# Minibinder substitutions against an actinomycete reverse transcriptase domain-containing protein

The target is a reverse transcriptase domain-containing protein from Actinomycetes, possibly represented here by a single domain. Its site combines hydrophobic helix surfaces with charged and polar residues in neighbouring loops and strands. The binder has 81 residues. Everything said here about structure and binding comes from computational prediction, not measurement.

Target sequence: MSPVNTDELELALMLARQRVLKIQTKLHRWARDDLDRRFDDLFNLVADPAFMLVAWDRVSGNKGAATAGVDRRTASSITAGQGIEAFLDELRSQVRDRSFRPLPVRERMIPKTGGALRRLGIPTVTDRVVQASLKLVLEPIFEADFLPCSYGFRPKREPPRV

Starting binder: MKILRREVAAVYRYVDEDTGTTVYEPRHYELSFNPDTQNLSLRRTAPDDDVDVDLLIDAFLDDDDDDEIKMVVLSEEEVEE

The predicted pose of the binder on its target:
């Protein structure tokens, strides 16, 4: 298996995003058509190579991407060392054969308004990718419970300004 | 056989166009995983109108991905089945 270079990665991401959106659209339609519907068999989507790759892209592009968890790895160090393809292949294998075990979060205590302390947990990049993949699967289902329109359309409600 | 079960809230954050205020709307779900069968399931549960407002707001404080909807874990348990 050849390593993915920049042009190959961009093509793979484009194809992965297309597959993810297609599946998300189907999940949203099923959720909208039957609001009491129980969704089973979601785990295959969490481990899907397209979902995992899009999840990786999200984690590696986030503001916290340079912050390591207890394993002291960042998205940059994984890319430079193991490589993205090998990392994701290993992760998918661990998830499918049930050998995946999340590591503890790295805890930090920060002040909140009023002087009380808030617990901030920093997961490993590995755990963040699994969590991001899960979010990609669940997001269209959640949106069906809030938004009456097709997936990807926004109503006349605006996110808060940053 | 042990089932990993989480009570979760999906929280939609938006600005009400009429009032200009920020609104946090929760919806409650049960997320269950059976590691032996690899069955991951999601079920909408009846709405609970008492979610701690600080917990809803805290879900968006580390807003790395600018999502309008965030998932908050309210509880977690391991259930024998």
């Amino acid at each position: 298996m050849s390593p993915v270079n920049t042009d190959e990665l961009e093509l793979a991401l484009m194809l992965a995003r297309q597959r993810v959106l297609k599946i998300q659209t189907k999940l949203h339609r099923w959720a909208r058509d039957d609001l009491d519907r129980r969704f089973d068999d979601l785990f295959n989507l969490v481990a899907d190579p397209a979902f995992m790759l899009v999840a990786w892209d999200r984690v590696s592009g986030n503001k916290g991407a340079a912050t390591a968890g207890v394993d002291r790895r960042t998205a940059s160090s994984i890319t430079a060392g193991q490589g993205i393809e090998a990392f994701l292949d290993e992760l998918r294998s661990q998830v499918r054969d049930r050998s995946f075990r999340p590591l503890p979060v790295r805890e930090r205590m920060i002040p909140k308004t009023g002087g009380a302390l808030r617990r901030l947990g920093i997961p490993t990049v590995t755990d963040r990718v699994v969590q991001a993949s899960l979010k990609l699967v669940l997001e269209p289902i959640f949106e069906a419970d809030f938004l009456p329109c097709s997936y990807g359309f926004r109503p006349k409600r605006e996110p808060p300004r940053v | 056989m042990k089932i990993l079960r989480r009570e979760v809230a999906a929280v939609y954050r938006y600005v009400d166009e009429d009032t200009g205020t920020t609104v946090y709307e929760p919806r409650h779900y049960e997320l269950s995983f059976n590691p032996d069968t690899q069955n991951l399931s999601l079920r909408r549960t009846a709405p609970d109108d008492d979610v701690d407002v600080d917990l809803l707001i805290d879900a968006f404080l580390d807003d790395d991905d600018d999502d309008e909807i965030k998932m908050v874990v309210l509880s977690e348990e391991e259930v024998e089945e």

Each mutant is made from the running best, initially the starting binder, and compared with it. Substitutions are always in the binder and carry forward only where stated.

## The binder's sheet

Threonine in place of Phe33, with lysine in place of Leu40, is predicted to be strongly deleterious. Both original side chains lie against the target's Phe43, and neither replacement does. Lys40, in strand 3, keeps its backbone hydrogen bonds but now touches the target's Leu134. Lost hydrophobic cover is a plausible cause, though the two effects cannot be separated.

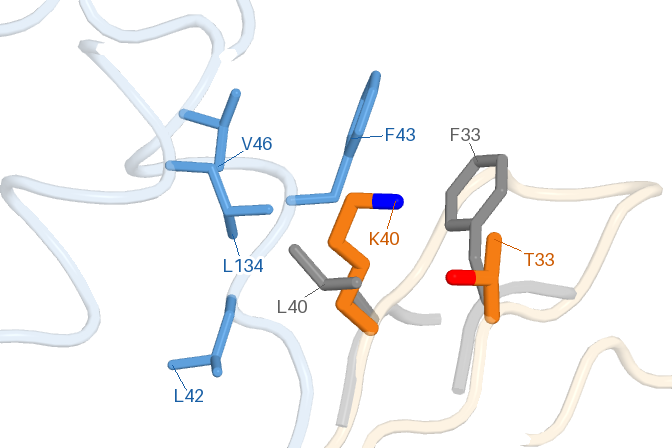
Lysine in place of Leu40 and threonine in place of Phe33 near target Leu42, Phe43, Val46 and Leu134, with old side chains gray, new ones orange and target residues blue. These views use one predicted model apiece and draw its polar contacts as dashes; the text goes by what most predictions agree on, which may be fewer bonds.

A mutant with lysine in place of both Arg27 and Arg43, and histidine in place of Tyr29, ranks about the same. The lysines retain their neighbours on the target: Asp145 and Phe146 for Lys27, and Arg38 for Lys43. His29 still meets the target's Phe142 but lacks the tyrosine's hydrogen bond to Asp145. The pose shifts, and these conservative changes appear tolerated together.

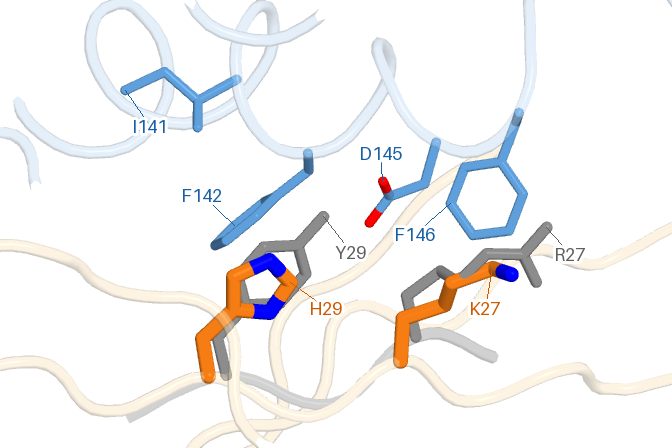
Lysine in place of Arg27 and histidine in place of Tyr29, with target Ile141, Phe142, Asp145 and Phe146.

Phenylalanine in place of Glu25 is predicted to be neutral. Either side chain reaches from strand 2 to the target's Phe146, so an aromatic partner seems to offer no advantage here.

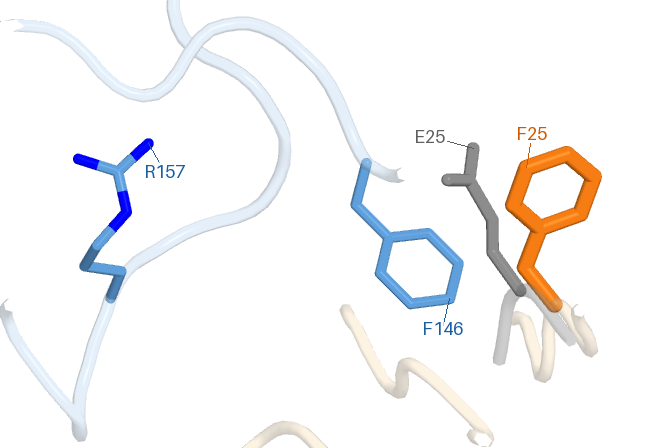
Phenylalanine in place of Glu25, with target Phe146 and Arg157.

## The helix and flanking loops

With glutamate in place of Asp54 and serine in place of Asp63, predicted affinity increases, and this mutant becomes the running best. Helix position 54 has no stable target contact in either form. Asp63, in a loop, only grazes the target's Lys63, and serine makes no lasting contact. The contacts do not explain the gain.

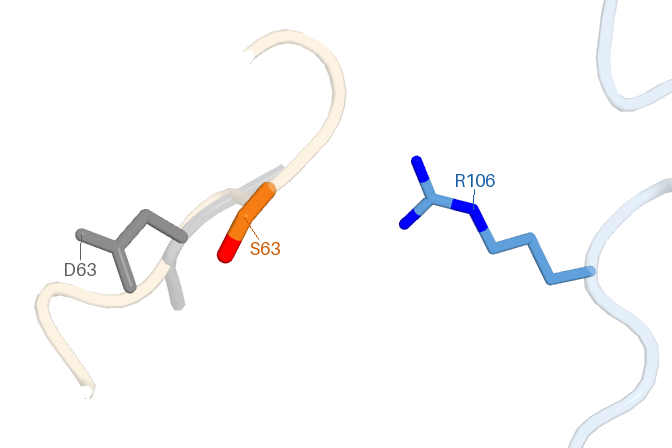
Serine in place of Asp63, with target Arg106.

Proline in place of Ala46 leaves the ranking essentially unchanged. Neither residue engages the target from this loop, which appears to accept the more rigid proline.

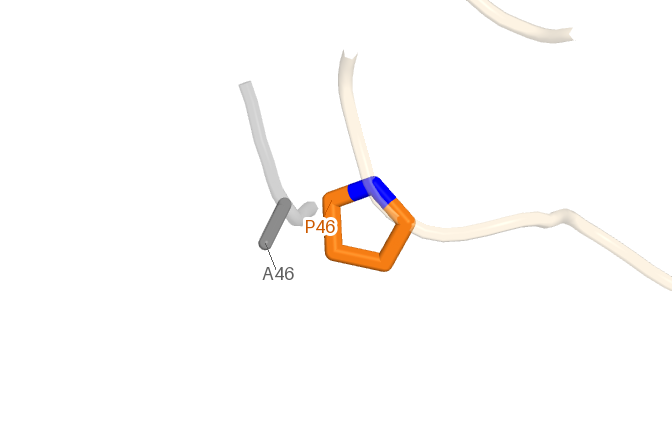
Proline in place of Ala46, with no target residue near enough to draw.

Combining isoleucine in place of Thr45, proline in place of Ala46 and phenylalanine in place of Asp64 is expected to help, and all three enter the running best. Positions 45 and 46 still make no stable contact. Whereas Asp64 only brushes the target's Lys63, Phe64 forms a backbone hydrogen bond with it and rests against Gly64, Thr67 and Arg128. The pose shifts, and binder Glu54 gains a salt bridge to the target's Lys112. The ring's broad surface is an attractive explanation, but its contribution is not isolated.

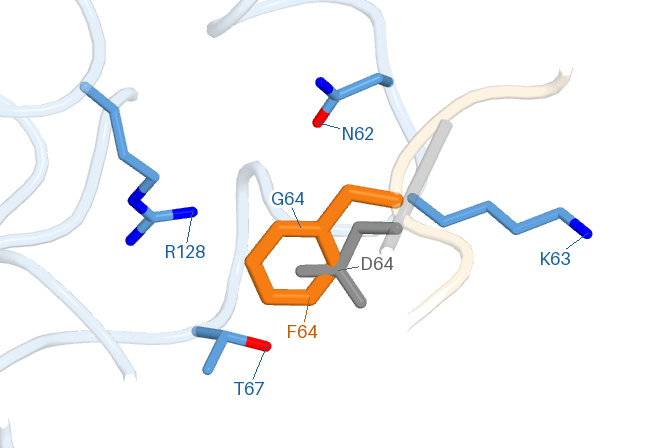
Phenylalanine in place of Asp64, with target Asn62, Lys63, Gly64, Thr67 and Arg128, and the old binder laid onto the new pose.

## Strand 3 and the surrounding contacts

Phenylalanine in place of Leu40 ranks far worse. Leucine hydrogen-bonds through its backbone to the target's Asp41 and Leu42 and fits its side chain against Leu42 and Phe43, whereas the mutant cannot be placed reliably. Together with the lysine mutant, this suggests that the position needs the right shape as well as hydrophobicity.

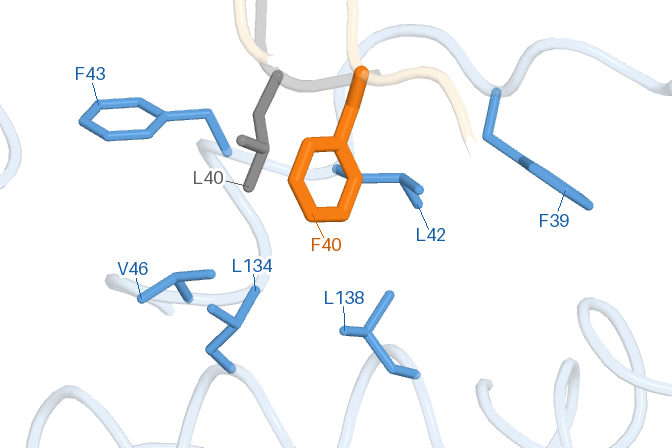
Phenylalanine in place of Leu40, with target Phe39, Leu42, Phe43, Val46, Leu134 and Leu138.

Predicted affinity decreases sharply with valine in place of Arg13 and leucine in place of Phe64. Valine loses the arginine's contact from strand 1 to the target's Pro160. Leu64 still touches the target's Gly64 and Arg128, but gives up Thr67 and the backbone bond to Lys63. Either shortened side chain could be responsible.

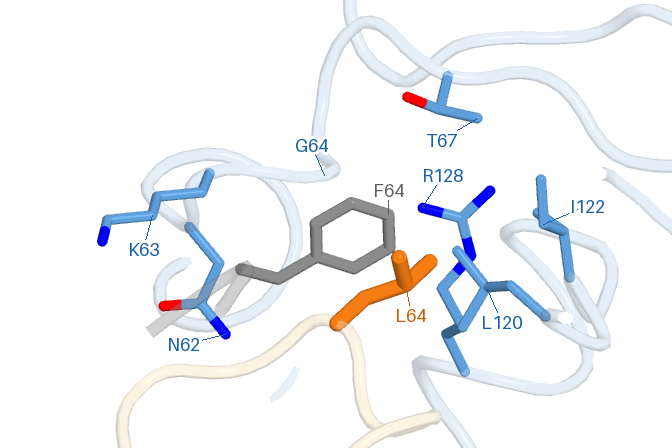
Leucine in place of Phe64, with target Asn62, Lys63, Gly64, Thr67, Leu120, Ile122 and Arg128.

Leucine in place of Gln38 is inferior by the score. It preserves contact with the target's Phe43 and Arg98 but cannot reproduce the amide's hydrogen bond to the backbone of Arg96. That loss may contribute, although salt bridges elsewhere also change.

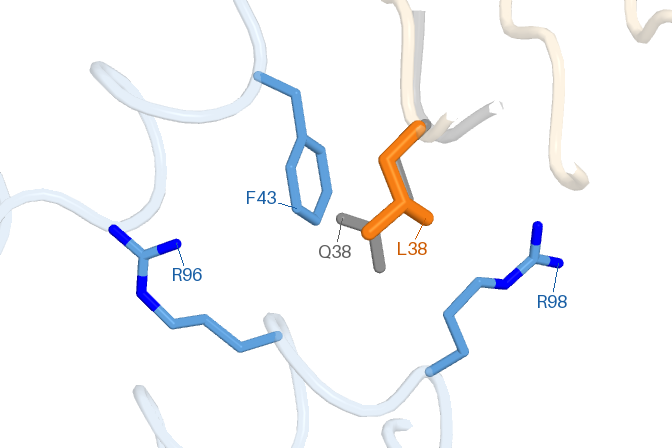
Leucine in place of Gln38, with target Phe43, Arg96 and Arg98.

Aspartate in place of Glu17, phenylalanine in place of Leu42 and glutamine in place of Arg44 are together expected to hurt badly. In the running best, Glu17 only skims the target, binder Leu42 sits against the target's Leu138 and Ile141, and Arg44 forms a salt bridge with Asp145. The mutant has no dependable placement. Crowding at position 42 and the lost charge at 44 are both possible causes.

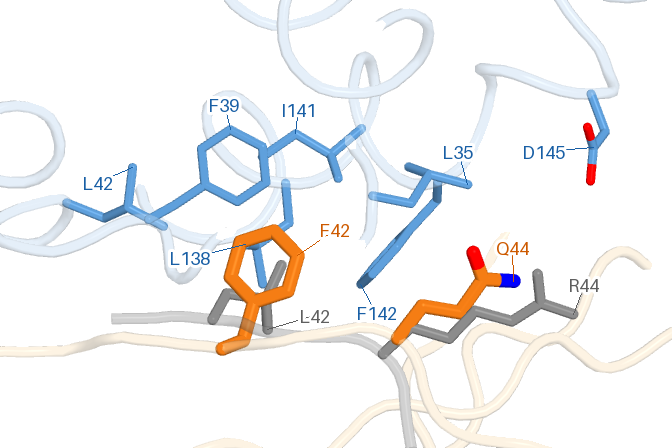
Phenylalanine in place of Leu42 and glutamine in place of Arg44, with target Leu35, Phe39, Leu42, Leu138, Ile141, Phe142 and Asp145.

The mutant carrying aspartate in place of Arg44 and glutamine in place of Leu61 ranks much worse. Its position on the target is also uncertain. Aspartate would put a like charge near the target's Asp145, while glutamine makes polar a helix residue that lay against the target's Arg118.

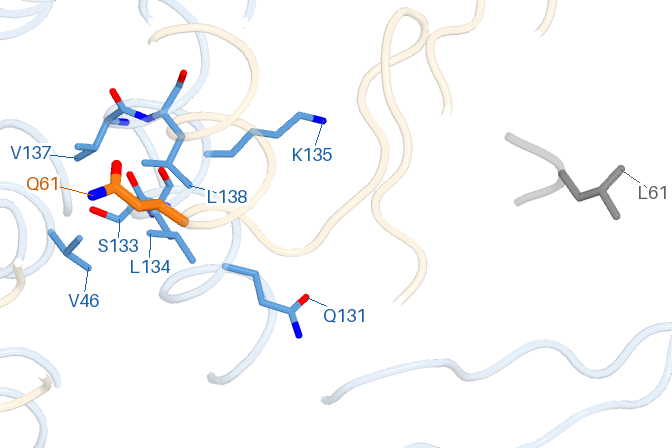
Glutamine in place of Leu61, with target Val46, Gln131, Ser133, Leu134, Lys135, Val137 and Leu138, and the mutant laid onto the earlier design's pose.

## The loop into strand 4

Leucine in place of both Ile57 and Asp65 is predicted to be highly deleterious. Position 57 loses a marginal contact with the target's Arg118. Leu65 lies against the target's Lys135, which aspartate only grazed, but cannot complement its charge. Binder Phe64 also loses its contact with Arg128 and its backbone bond to Lys63, suggesting a disturbed loop.

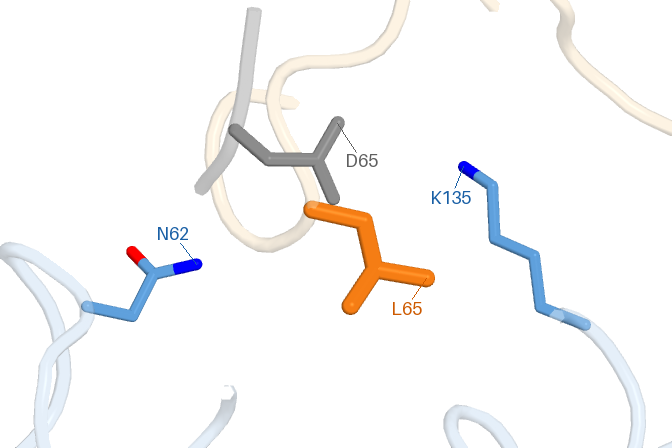
Leucine in place of Asp65, with target Asn62 and Lys135.

Glutamine in place of Lys70 is superior by the score and joins the running best. The lysine, in strand 4, holds a positive charge close to the target's Lys135, whereas glutamine hydrogen-bonds to that residue. Exchanging repulsion for a polar bond probably explains the gain. Salt bridges also appear from binder Glu30 and Asp62 to the target's Arg38 and Arg118, respectively.

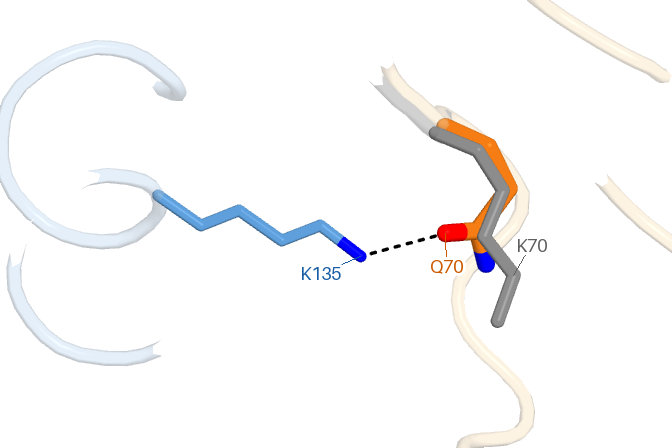
Glutamine in place of Lys70, with target Lys135.

## Across the sheet and helix

With methionine in place of Leu42 and asparagine in place of Arg44, predicted affinity decreases substantially. Methionine keeps the target's Leu138 and Ile141 and adds Phe142, but the short, neutral asparagine hardly reaches Asp145, and the pose shifts. Every mutant lacking Arg44 fares poorly, which implicates its salt bridge, although each carries other substitutions.

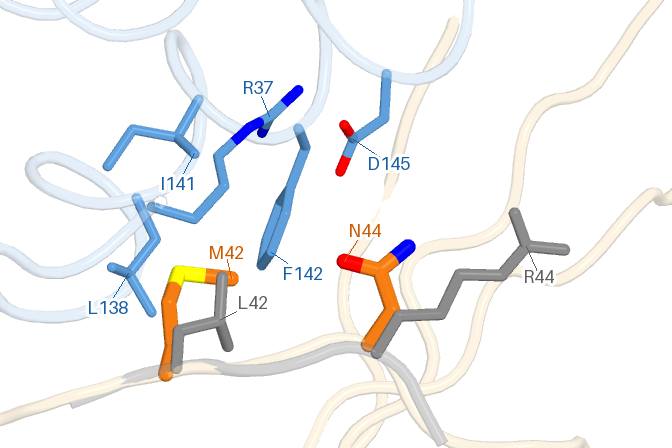
Methionine in place of Leu42 and asparagine in place of Arg44, with target Arg37, Leu138, Ile141, Phe142 and Asp145, and the old binder laid onto the new pose.

Proline in place of Val53 is expected to hurt. Neither residue has a stable target contact, yet the pose moves and binder Glu30 and Ser41 lose their bonds to the target's Arg38. Proline may distort the helix and act indirectly.

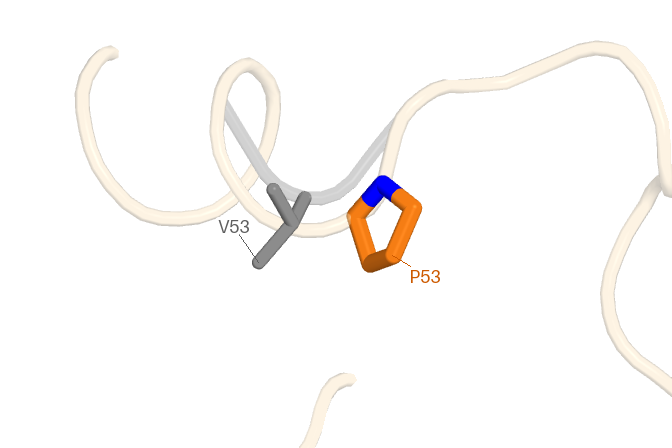
Proline in place of Val53, with the old binder laid onto the new pose and no target residue near enough to draw.

Glutamine in place of Arg27, paired with leucine in place of Gln38, is predicted to be neutral. Gln27 retains the target's Phe146 but not Asp145. Leu38 keeps Phe43 and Arg98 while forfeiting hydrogen bonds to the backbone of Val95 and Arg96. Binder Arg44 gains contacts with the target's Ala31 and Asp34, which may compensate. The earlier cost of Leu38 thus seems to depend on context.

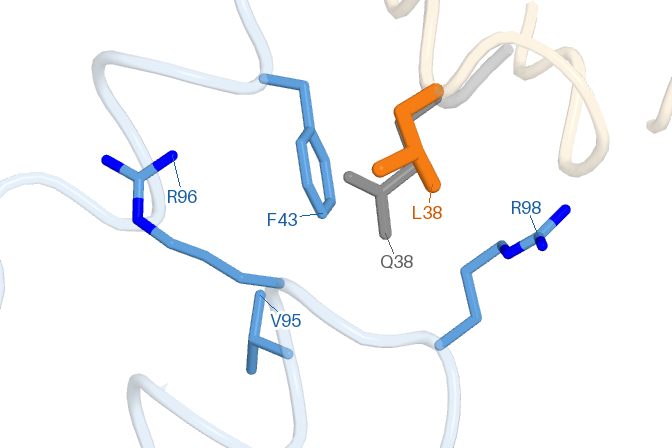
Leucine in place of Gln38, with target Phe43, Val95, Arg96 and Arg98.

A mutant with alanine in place of Tyr12, isoleucine in place of Leu40 and phenylalanine in place of Asp62 ranks far worse. Ala12 keeps the target's Phe146 but loses Leu147 and Arg157. Ile40 preserves the side-chain contacts of leucine but drops the backbone bond to the target's Asp41. Phe62 trades a salt bridge with the target's Arg118 for nonpolar contact there and at Ile110. No single loss can be blamed.

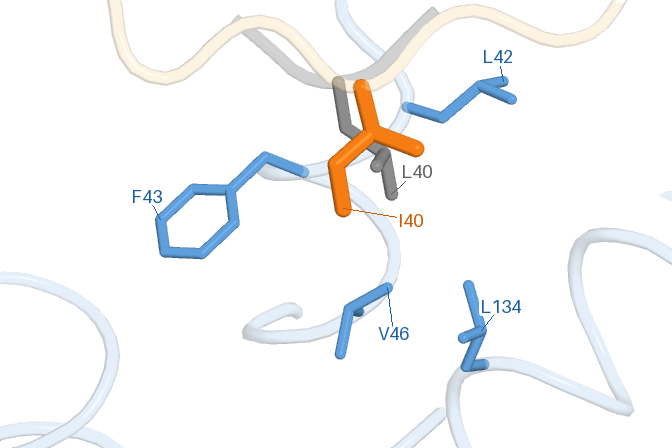
Isoleucine in place of Leu40, with target Leu42, Phe43, Val46 and Leu134.

## The interface as a whole

The best design carries Ile45, Pro46, Glu54, Ser63, Phe64 and Gln70. It ranks far better than the starting binder, and its interface is predicted with confidence.

Final binder: MKILRREVAAVYRYVDEDTGTTVYEPRHYELSFNPDTQNLSLRRIPPDDDVDVELLIDAFLDSFDDDEIQMVVLSEEEVEE

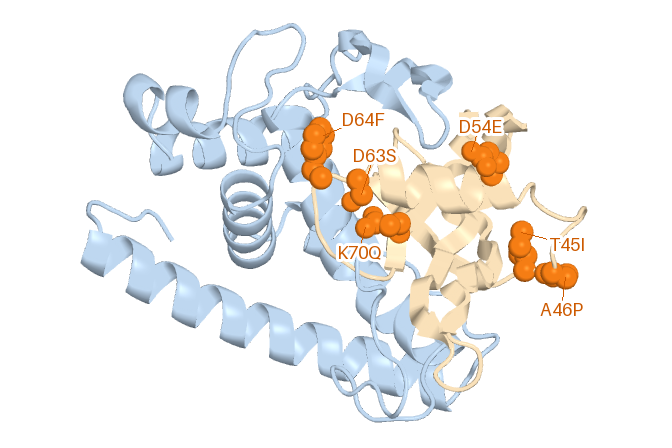
The final complex, with the target pale blue, the binder pale orange and side chains that differ from the start as orange spheres.

The predictions favor a binder whose strand 3 pairs with the target's backbone at Phe39, Asp41 and Leu42. Leucine at binder position 40, beside the target's Phe43, has direct support from a single substitution. Evidence from combined substitutions also favors keeping binder Phe33, Leu42 and Tyr12 against the hydrophobic surfaces, Arg44 opposite the target's Asp145, and Phe64 against its Lys63–Thr67 loop and Arg128.

Near the target's Lys135, the predictions favor a neutral hydrogen-bond acceptor at binder position 70, with acidic residues retained at 65 and 67. Gln38 is preferred, though its advantage depends on context, while positions 25, 27 and 46 tolerate the changes tried. They argue against an aromatic ring at position 40, lysine at 70 and proline at helix position 53, and, less conclusively, against removing the positive charge at 44.